Nanobody substitutions at the interface with mRNA interferase YafQ

Target sequence: MLRAVTTNQFEKDIKLAKKRGKDLNRIFHLMKLLLNEETIPLKHRDHSLSGTYVNRRECHIEPDWLLIYKLGSEEIIFERTGTHSDLFK

Starting nanobody sequence: QVQLQESGGGLVQAGGSLRLSCTTSGFISIFDVLSWFRQAPGEEREFVGAIFWRFGVTDYADSVEGRFTISRDNAKNTFYLQMNSLKTEDTAVYYCARKPYYDSSISDENAYDVWGQGTQVTVSS

Predicted starting complex, target first:
């Protein structure tokens, strides 16, 4: 099981998602899978990113609700969550 | 093992304010939900509010929303219940509790696996 790290921006992103009425159970479930290094269901479209988010990965909690994280050897850093517009302007 | 201890209870006049503390010991995971419950004499224990420890996200029972605020201090391993505009019906023993993950059972006392011993709050008219 990886050590979980969150950024300050990720915490703000979570608060915004709650204010928007999002079901935080969905993102916490996906984060648990990632922490435990379990297989991510194909529906979440887990994949590598480039450009601004080089060396990060992206999962879809919902079609327009994304989780961006950085995967290390012993830790996982949860960096951002939000809509495509929030994260890729 | 997680352990919880409440403090800060006491006697206060209606309209007044009081802050409760819940000190945690042991490991707190990023998914932990910490909550306040209360129980008046002869009543069932009722949900007051919760905080998602790592993220600072809060939820409250309708009866206290706007009057009560939950906050945390990670450095002190403590979370708080700030109670304002207190009413005599807020009189109860207040408990802090932990559940190991967030889900739709946040207000269900049976979902919580660790409990404090309680602190008495008495609101006089």

The site on YafQ comprised helical residues from Phe10 to Leu35 and the strand residues Ala4 and Thr6. It mixed hydrophobic side chains (Phe10, Ile14, Leu24, Phe28, Met31, Leu35) with charged ones (Glu11, Lys15, Lys18, Lys32). All structures were computed, and every statement about binding rested on a prediction for the interface rather than a measurement. Numbering was sequential along each chain, without an antibody scheme, and substitutions were always in the nanobody. Each candidate was built from and compared with the working design, the best so far.

1. Phe31 to Glu (CDR1) was combined with Tyr102 to Trp (CDR3). Phe31 had rested against target Met31, Lys32 and Leu35, and Tyr102 against target Asn25 and Phe28. The pair was expected to reduce affinity and was dropped. No reliable complex emerged. A carboxylate probably suited the largely hydrophobic patch poorly, although the bulkier tryptophan may also have contributed.

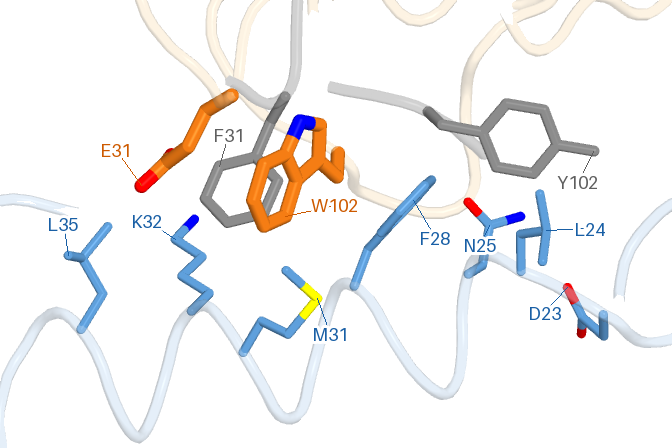
Phe31 to Glu and Tyr102 to Trp near target Asn25, Phe28, Met31, Lys32 and Leu35, with old side chains gray, new ones orange and target residues blue. Here and below, any dashes link polar atoms that lie close in one sampled model; a bond that most other predictions lack is treated as absent in the text.

2. Phe52 to Asn and Val57 to Leu both lay in CDR2. Phe52 had grazed target Leu24, while Val57 had contacted target Lys18 and Leu24. Predicted affinity was essentially unchanged, and the starting design stayed. Asn52 brushed target Phe28, and Leu57 met target Lys15 and Lys18, apparently exchanging contacts for others of similar value.

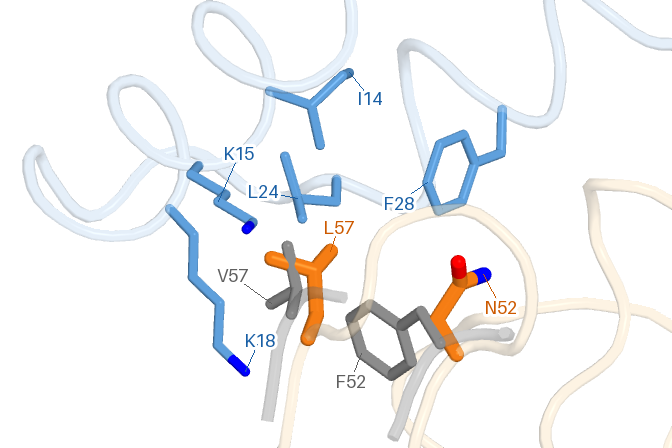
Phe52 to Asn and Val57 to Leu near target Lys15, Lys18, Leu24 and Phe28.

3. Ile30 to Phe (CDR1) accompanied Asp59 to Tyr (CDR2). Ile30 had touched target Ala4, and Asp59 had formed a salt bridge with target Lys18. Little change in affinity was expected, and neither was kept. Phe30 reached target Ala4, Thr6 and Met31, while target Lys18 lay against Tyr59 and gained a backbone hydrogen bond with nanobody Thr58. These additions may have offset the lost salt bridge.

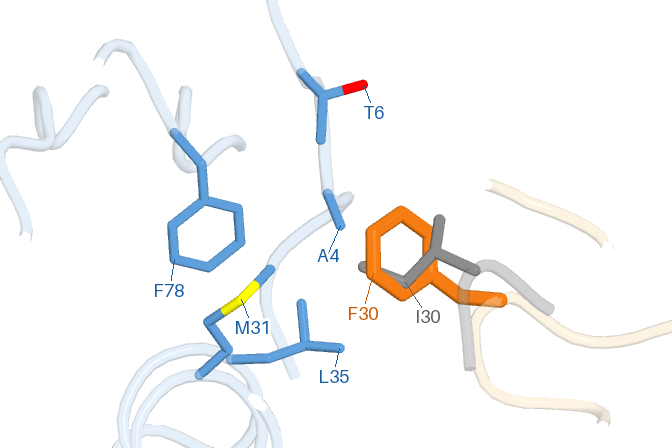
Ile30 to Phe near target Ala4, Thr6 and Met31.

4. Ser104 to Thr altered a CDR3 residue in marginal contact with target Asn25. Expected affinity stayed about the same, and the substitution was not retained. Thr104 made no persistent target contact, suggesting a peripheral position.

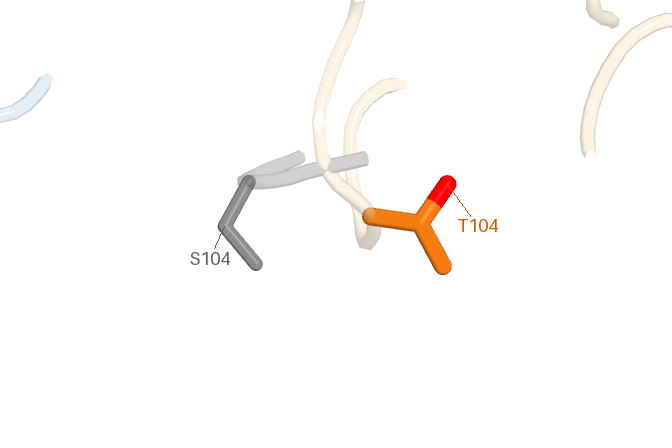
Ser104 to Thr, with the earlier nanobody superimposed on the new pose and no target residue close enough to draw.

5. Phe55 to Trp enlarged a CDR2 residue nestled among target Thr6, Phe10, Glu11, Ile14 and Phe28. This was expected to reduce affinity, so Phe55 remained. The nanobody could not be placed with confidence, possibly because the indole was too large for that pocket.

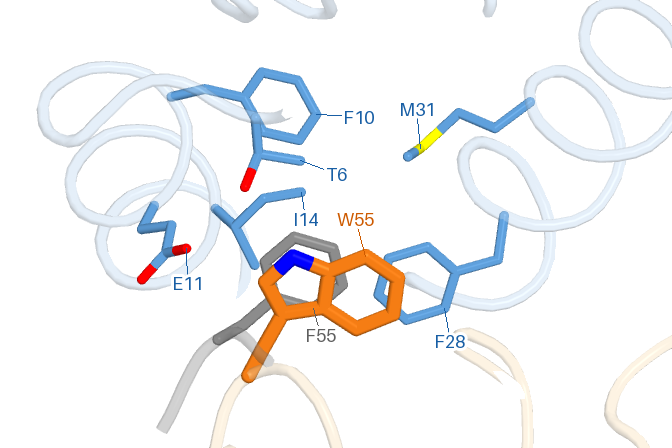
Phe55 to Trp near target Thr6, Phe10, Glu11, Ile14 and Phe28.

6. Arg54 to Tyr (CDR2) was paired with Asp103 to Ser (CDR3). Arg54 had lightly touched target Thr6 and Glu11, and Asp103 had made a backbone hydrogen bond with target Asn25. Reduced affinity was predicted, and both were discarded. The binding geometry was uncertain. Removing a positive charge near target Glu11 or disturbing CDR3 could have been responsible.

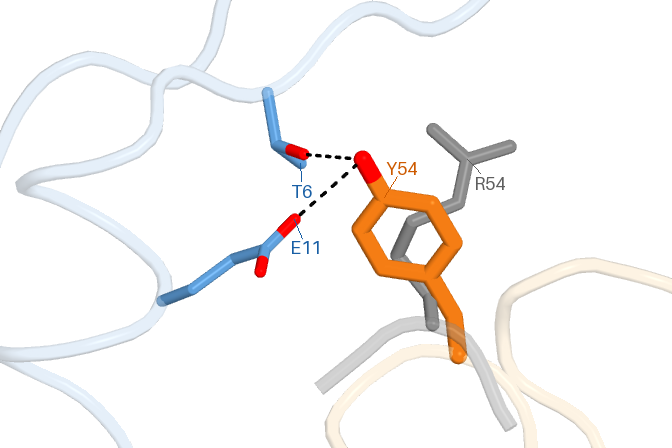
Arg54 to Tyr near target Thr6 and Glu11.

7. Phe52 to Ile came with Ser107 to Thr (CDR3). Phe52 had only skimmed target Leu24, and Ser107 had lacked a steady target partner. The candidate was expected to enhance affinity and became the working design. Ile52 packed against target Phe28, whereas Thr107 still made no lasting contact. A better fit of the branched side chain against the ring was plausible, although neither substitution was tested alone.

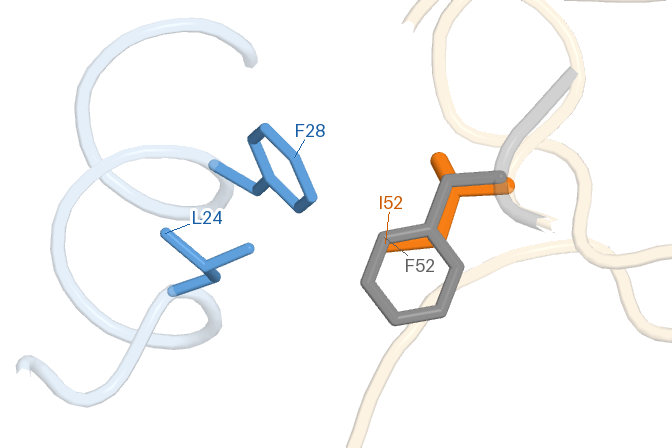
Phe52 to Ile near target Leu24 and Phe28.

8. Arg54 to Lys was combined with Tyr101 to Asp (CDR3). In the working design, Arg54 had hydrogen-bonded to target Thr6, and Tyr101 had just reached target Lys32. Enhanced affinity was predicted, and both were carried forward. Lys54 lay against target Glu11 and formed a salt bridge with it, while Asp101 formed one with target Lys32. Complementary charges flanking the hydrophobic patch probably helped, though their separate shares were unresolved.

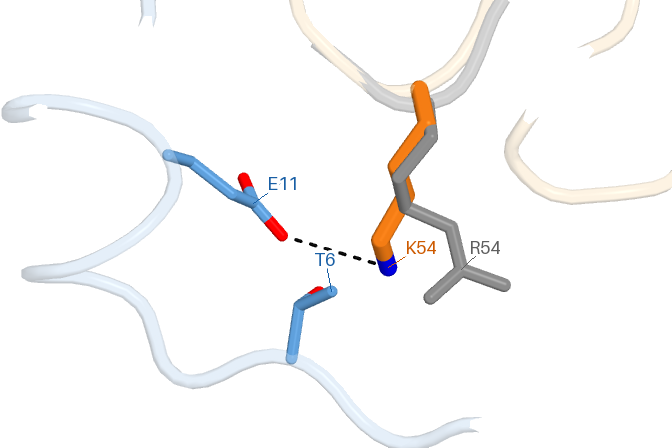
Arg54 to Lys near target Thr6 and Glu11.

9. Phe31 to Val accompanied Ser104 to Thr. Phe31 had covered target Phe28, Met31, Lys32 and Leu35, and Ser104 had grazed target Asn25. The pair was expected to reduce affinity sharply and was rejected. No dependable pose was obtained. Because Thr104 alone had been neutral in candidate 4, the likelier cause was that valine could not span the surface covered by the aromatic ring.

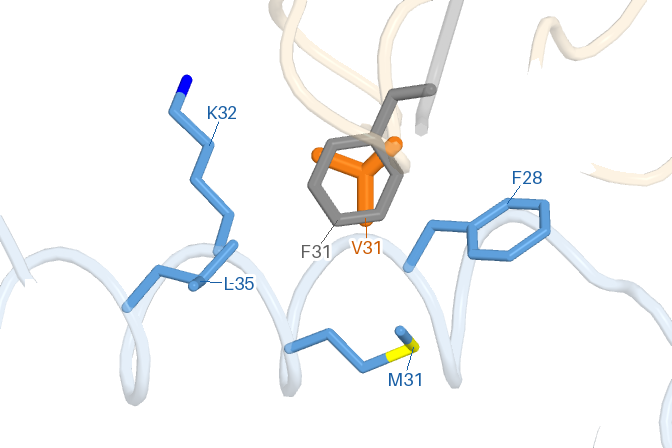
Phe31 to Val near target Phe28, Met31, Lys32 and Leu35.

10. Val57 to Asn and Asp59 to Gln were made together. Val57 had contacted target Lys15, Lys18 and Leu24, and Asp59 had paired with the charge of target Lys18. A large reduction in affinity was expected, and the working design stood. The complex could not be modelled reliably. A polar amide may have suited the leucine and the lysines' hydrocarbon stems poorly, and neutral glutamine could not preserve the salt bridge.

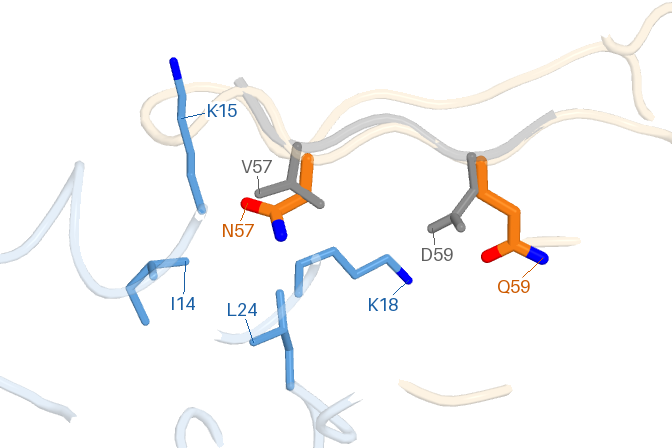
Val57 to Asn and Asp59 to Gln, superimposed on the earlier design's pose, near target Ile14, Lys15, Lys18 and Leu24.

11. Lys54 to Ala was paired with Val57 to Leu. Lys54 had formed a salt bridge with target Glu11, and Val57 had touched target Lys15, Lys18 and Leu24. This candidate was expected to reduce affinity greatly and was set aside. Ala54 scarcely reached target Thr6 and Glu11, and Leu57 kept only the lysine contacts. Nanobody Phe55 exchanged target Glu11 for Met31, while nanobody Tyr102 lost its hydrogen bond to target Lys18 and its contact with Asn25. Since Leu57 had been tolerated in candidate 2, loss of Lys54 was the stronger suspect.

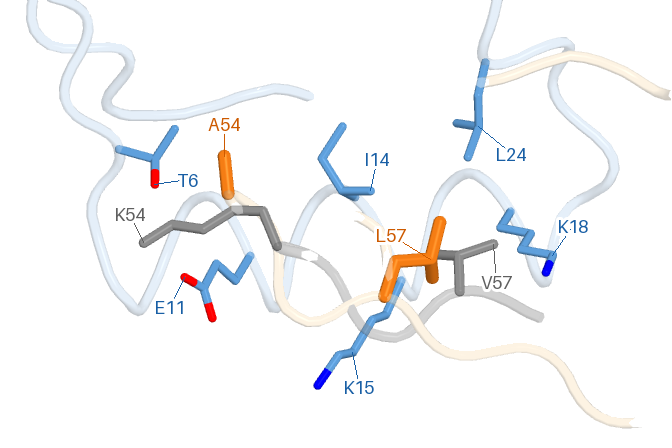
Lys54 to Ala and Val57 to Leu near target Thr6, Glu11, Lys15, Lys18 and Leu24.

12. Val57 to Ile came with Tyr102 to Ile. Val57 had adjoined target Lys15, Lys18 and Leu24; Tyr102 had hydrogen-bonded to target Lys18 and lain across Leu24, Asn25 and Phe28. Predicted affinity was reduced, so neither was adopted. Ile57 retained only target Lys18, and Ile102 only target Phe28. The nanobody also lost its Asp59 salt bridge and Asp103 backbone hydrogen bond, suggesting that both loops sat less snugly.

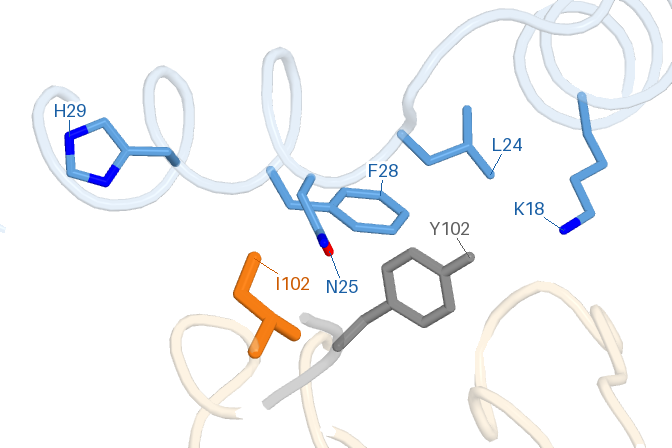
Tyr102 to Ile near target Lys18, Leu24, Asn25 and Phe28.

13. Val57 to Met was combined with Asp103 to Gln. Val57 had sat against target Lys15, Lys18 and Leu24, and Asp103 had shared a backbone hydrogen bond with target Asn25. Together they were expected to reduce affinity strongly, and both were dropped. Without a trustworthy pose, the cause remained open: methionine may have been too long, or glutamine may have altered CDR3.

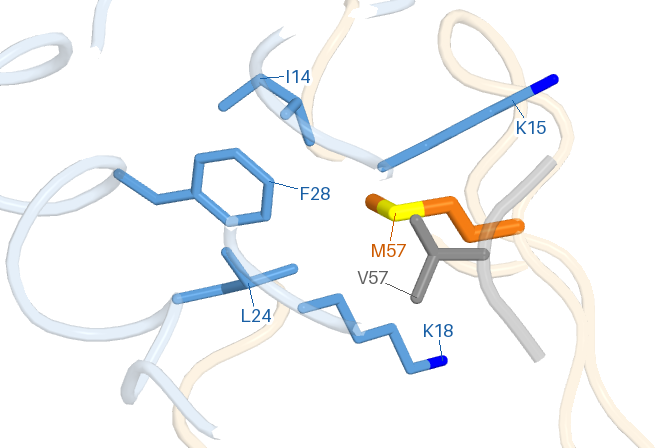
Val57 to Met near target Ile14, Lys15, Lys18 and Leu24.

14. Phe55 to Val shortened the side chain surrounded by target Thr6, Phe10, Glu11, Ile14 and Phe28. Greatly reduced affinity was expected, and Phe55 was kept. Val55 reached only target Ile14 and Phe28. Target Glu11 switched its salt bridge from nanobody Lys54 to framework Arg72, and nanobody Val57 and Tyr102 lost their links to target Lys15 and Lys18, respectively. With candidate 5, this suggested a pocket sized for phenylalanine.

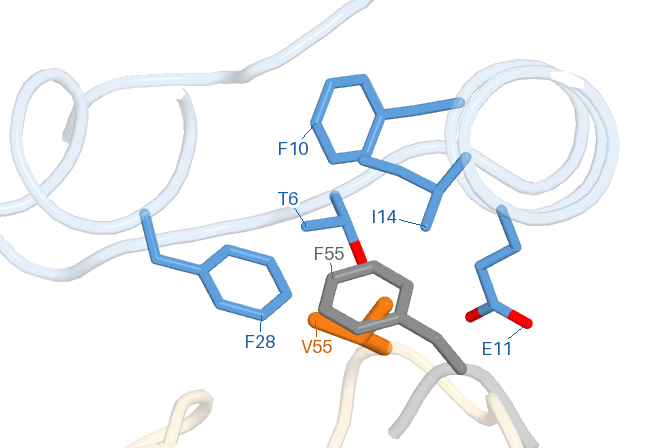
Phe55 to Val near target Thr6, Phe10, Glu11, Ile14 and Phe28.

15. Ile28 to Thr changed a CDR1 residue with no sustained target contact. It was expected to enhance affinity greatly and entered the working design. Thr28 likewise had no steady target partner, and nanobody Tyr102 lost its hydrogen bond to target Lys18. The contacts did not explain the gain; an effect on CDR1 conformation was one possibility.

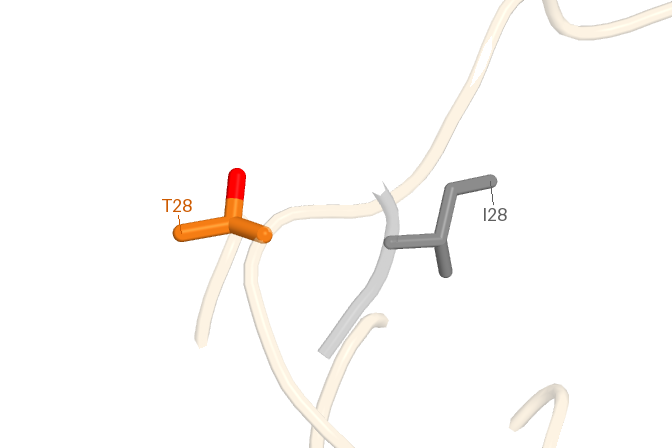
Ile28 to Thr, with no target residue close enough to draw.

16. Asp59 to Glu accompanied Tyr102 to Val. Asp59 had formed a salt bridge with target Lys18, and Tyr102 had covered target Leu24, Asn25 and Phe28. The pair was expected to reduce affinity and was not retained. Glu59 preserved the bridge, but Val102 touched only target Phe28. Nanobody Asp103 replaced Asp101 as the charged partner of target Lys32, and nanobody Val57 lost target Lys15. As in candidate 12, losing the broad tyrosine ring was a plausible but unisolated cause.

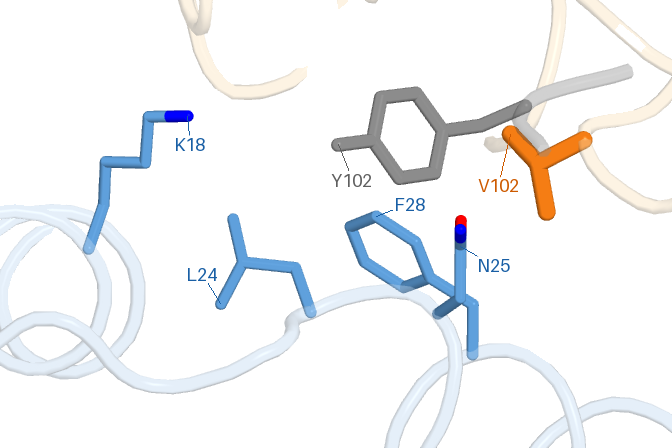
Tyr102 to Val near target Lys18, Leu24, Asn25 and Phe28.

The best design overall was candidate 15, carrying Ile28 to Thr, Phe52 to Ile, Arg54 to Lys, Tyr101 to Asp and Ser107 to Thr. Its interface was confidently modelled, and its predicted affinity was far above that of the start.

Final nanobody sequence: QVQLQESGGGLVQAGGSLRLSCTTSGFTSIFDVLSWFRQAPGEEREFVGAIIWKFGVTDYADSVEGRFTISRDNAKNTFYLQMNSLKTEDTAVYYCARKPDYDSSITDENAYDVWGQGTQVTVSS

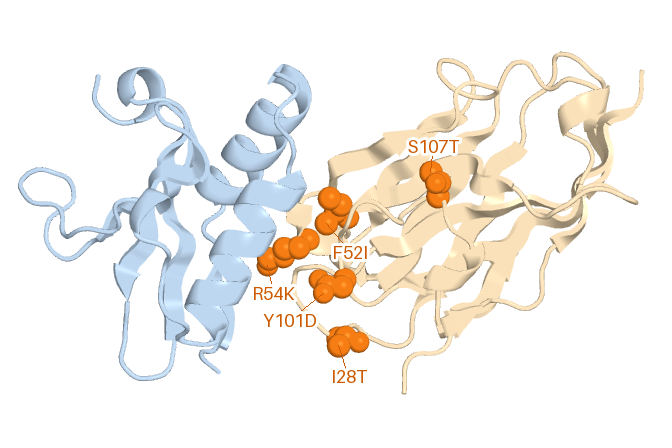
The final complex, with YafQ pale blue, the nanobody pale orange and side chains differing from the start as orange spheres.

The predictions favored a hydrophobic core of nanobody Phe31, Ile52, Phe55 and Tyr102 around target Phe28, with compact Val57 against target Lys15, Lys18 and Leu24. Around it, they favored complementary charges: nanobody Lys54, Asp59 and Asp101 facing target Glu11, Lys18 and Lys32, respectively. Threonine was preferred to isoleucine at nanobody position 28, despite making no steady contact. The clearest thing to avoid was enlarging or shrinking Phe55. On the less direct evidence of paired substitutions, the predictions also disfavored small or acidic residues at nanobody position 31, alanine at 54, asparagine or methionine at 57, aliphatic residues at 102 and replacement of Asp103.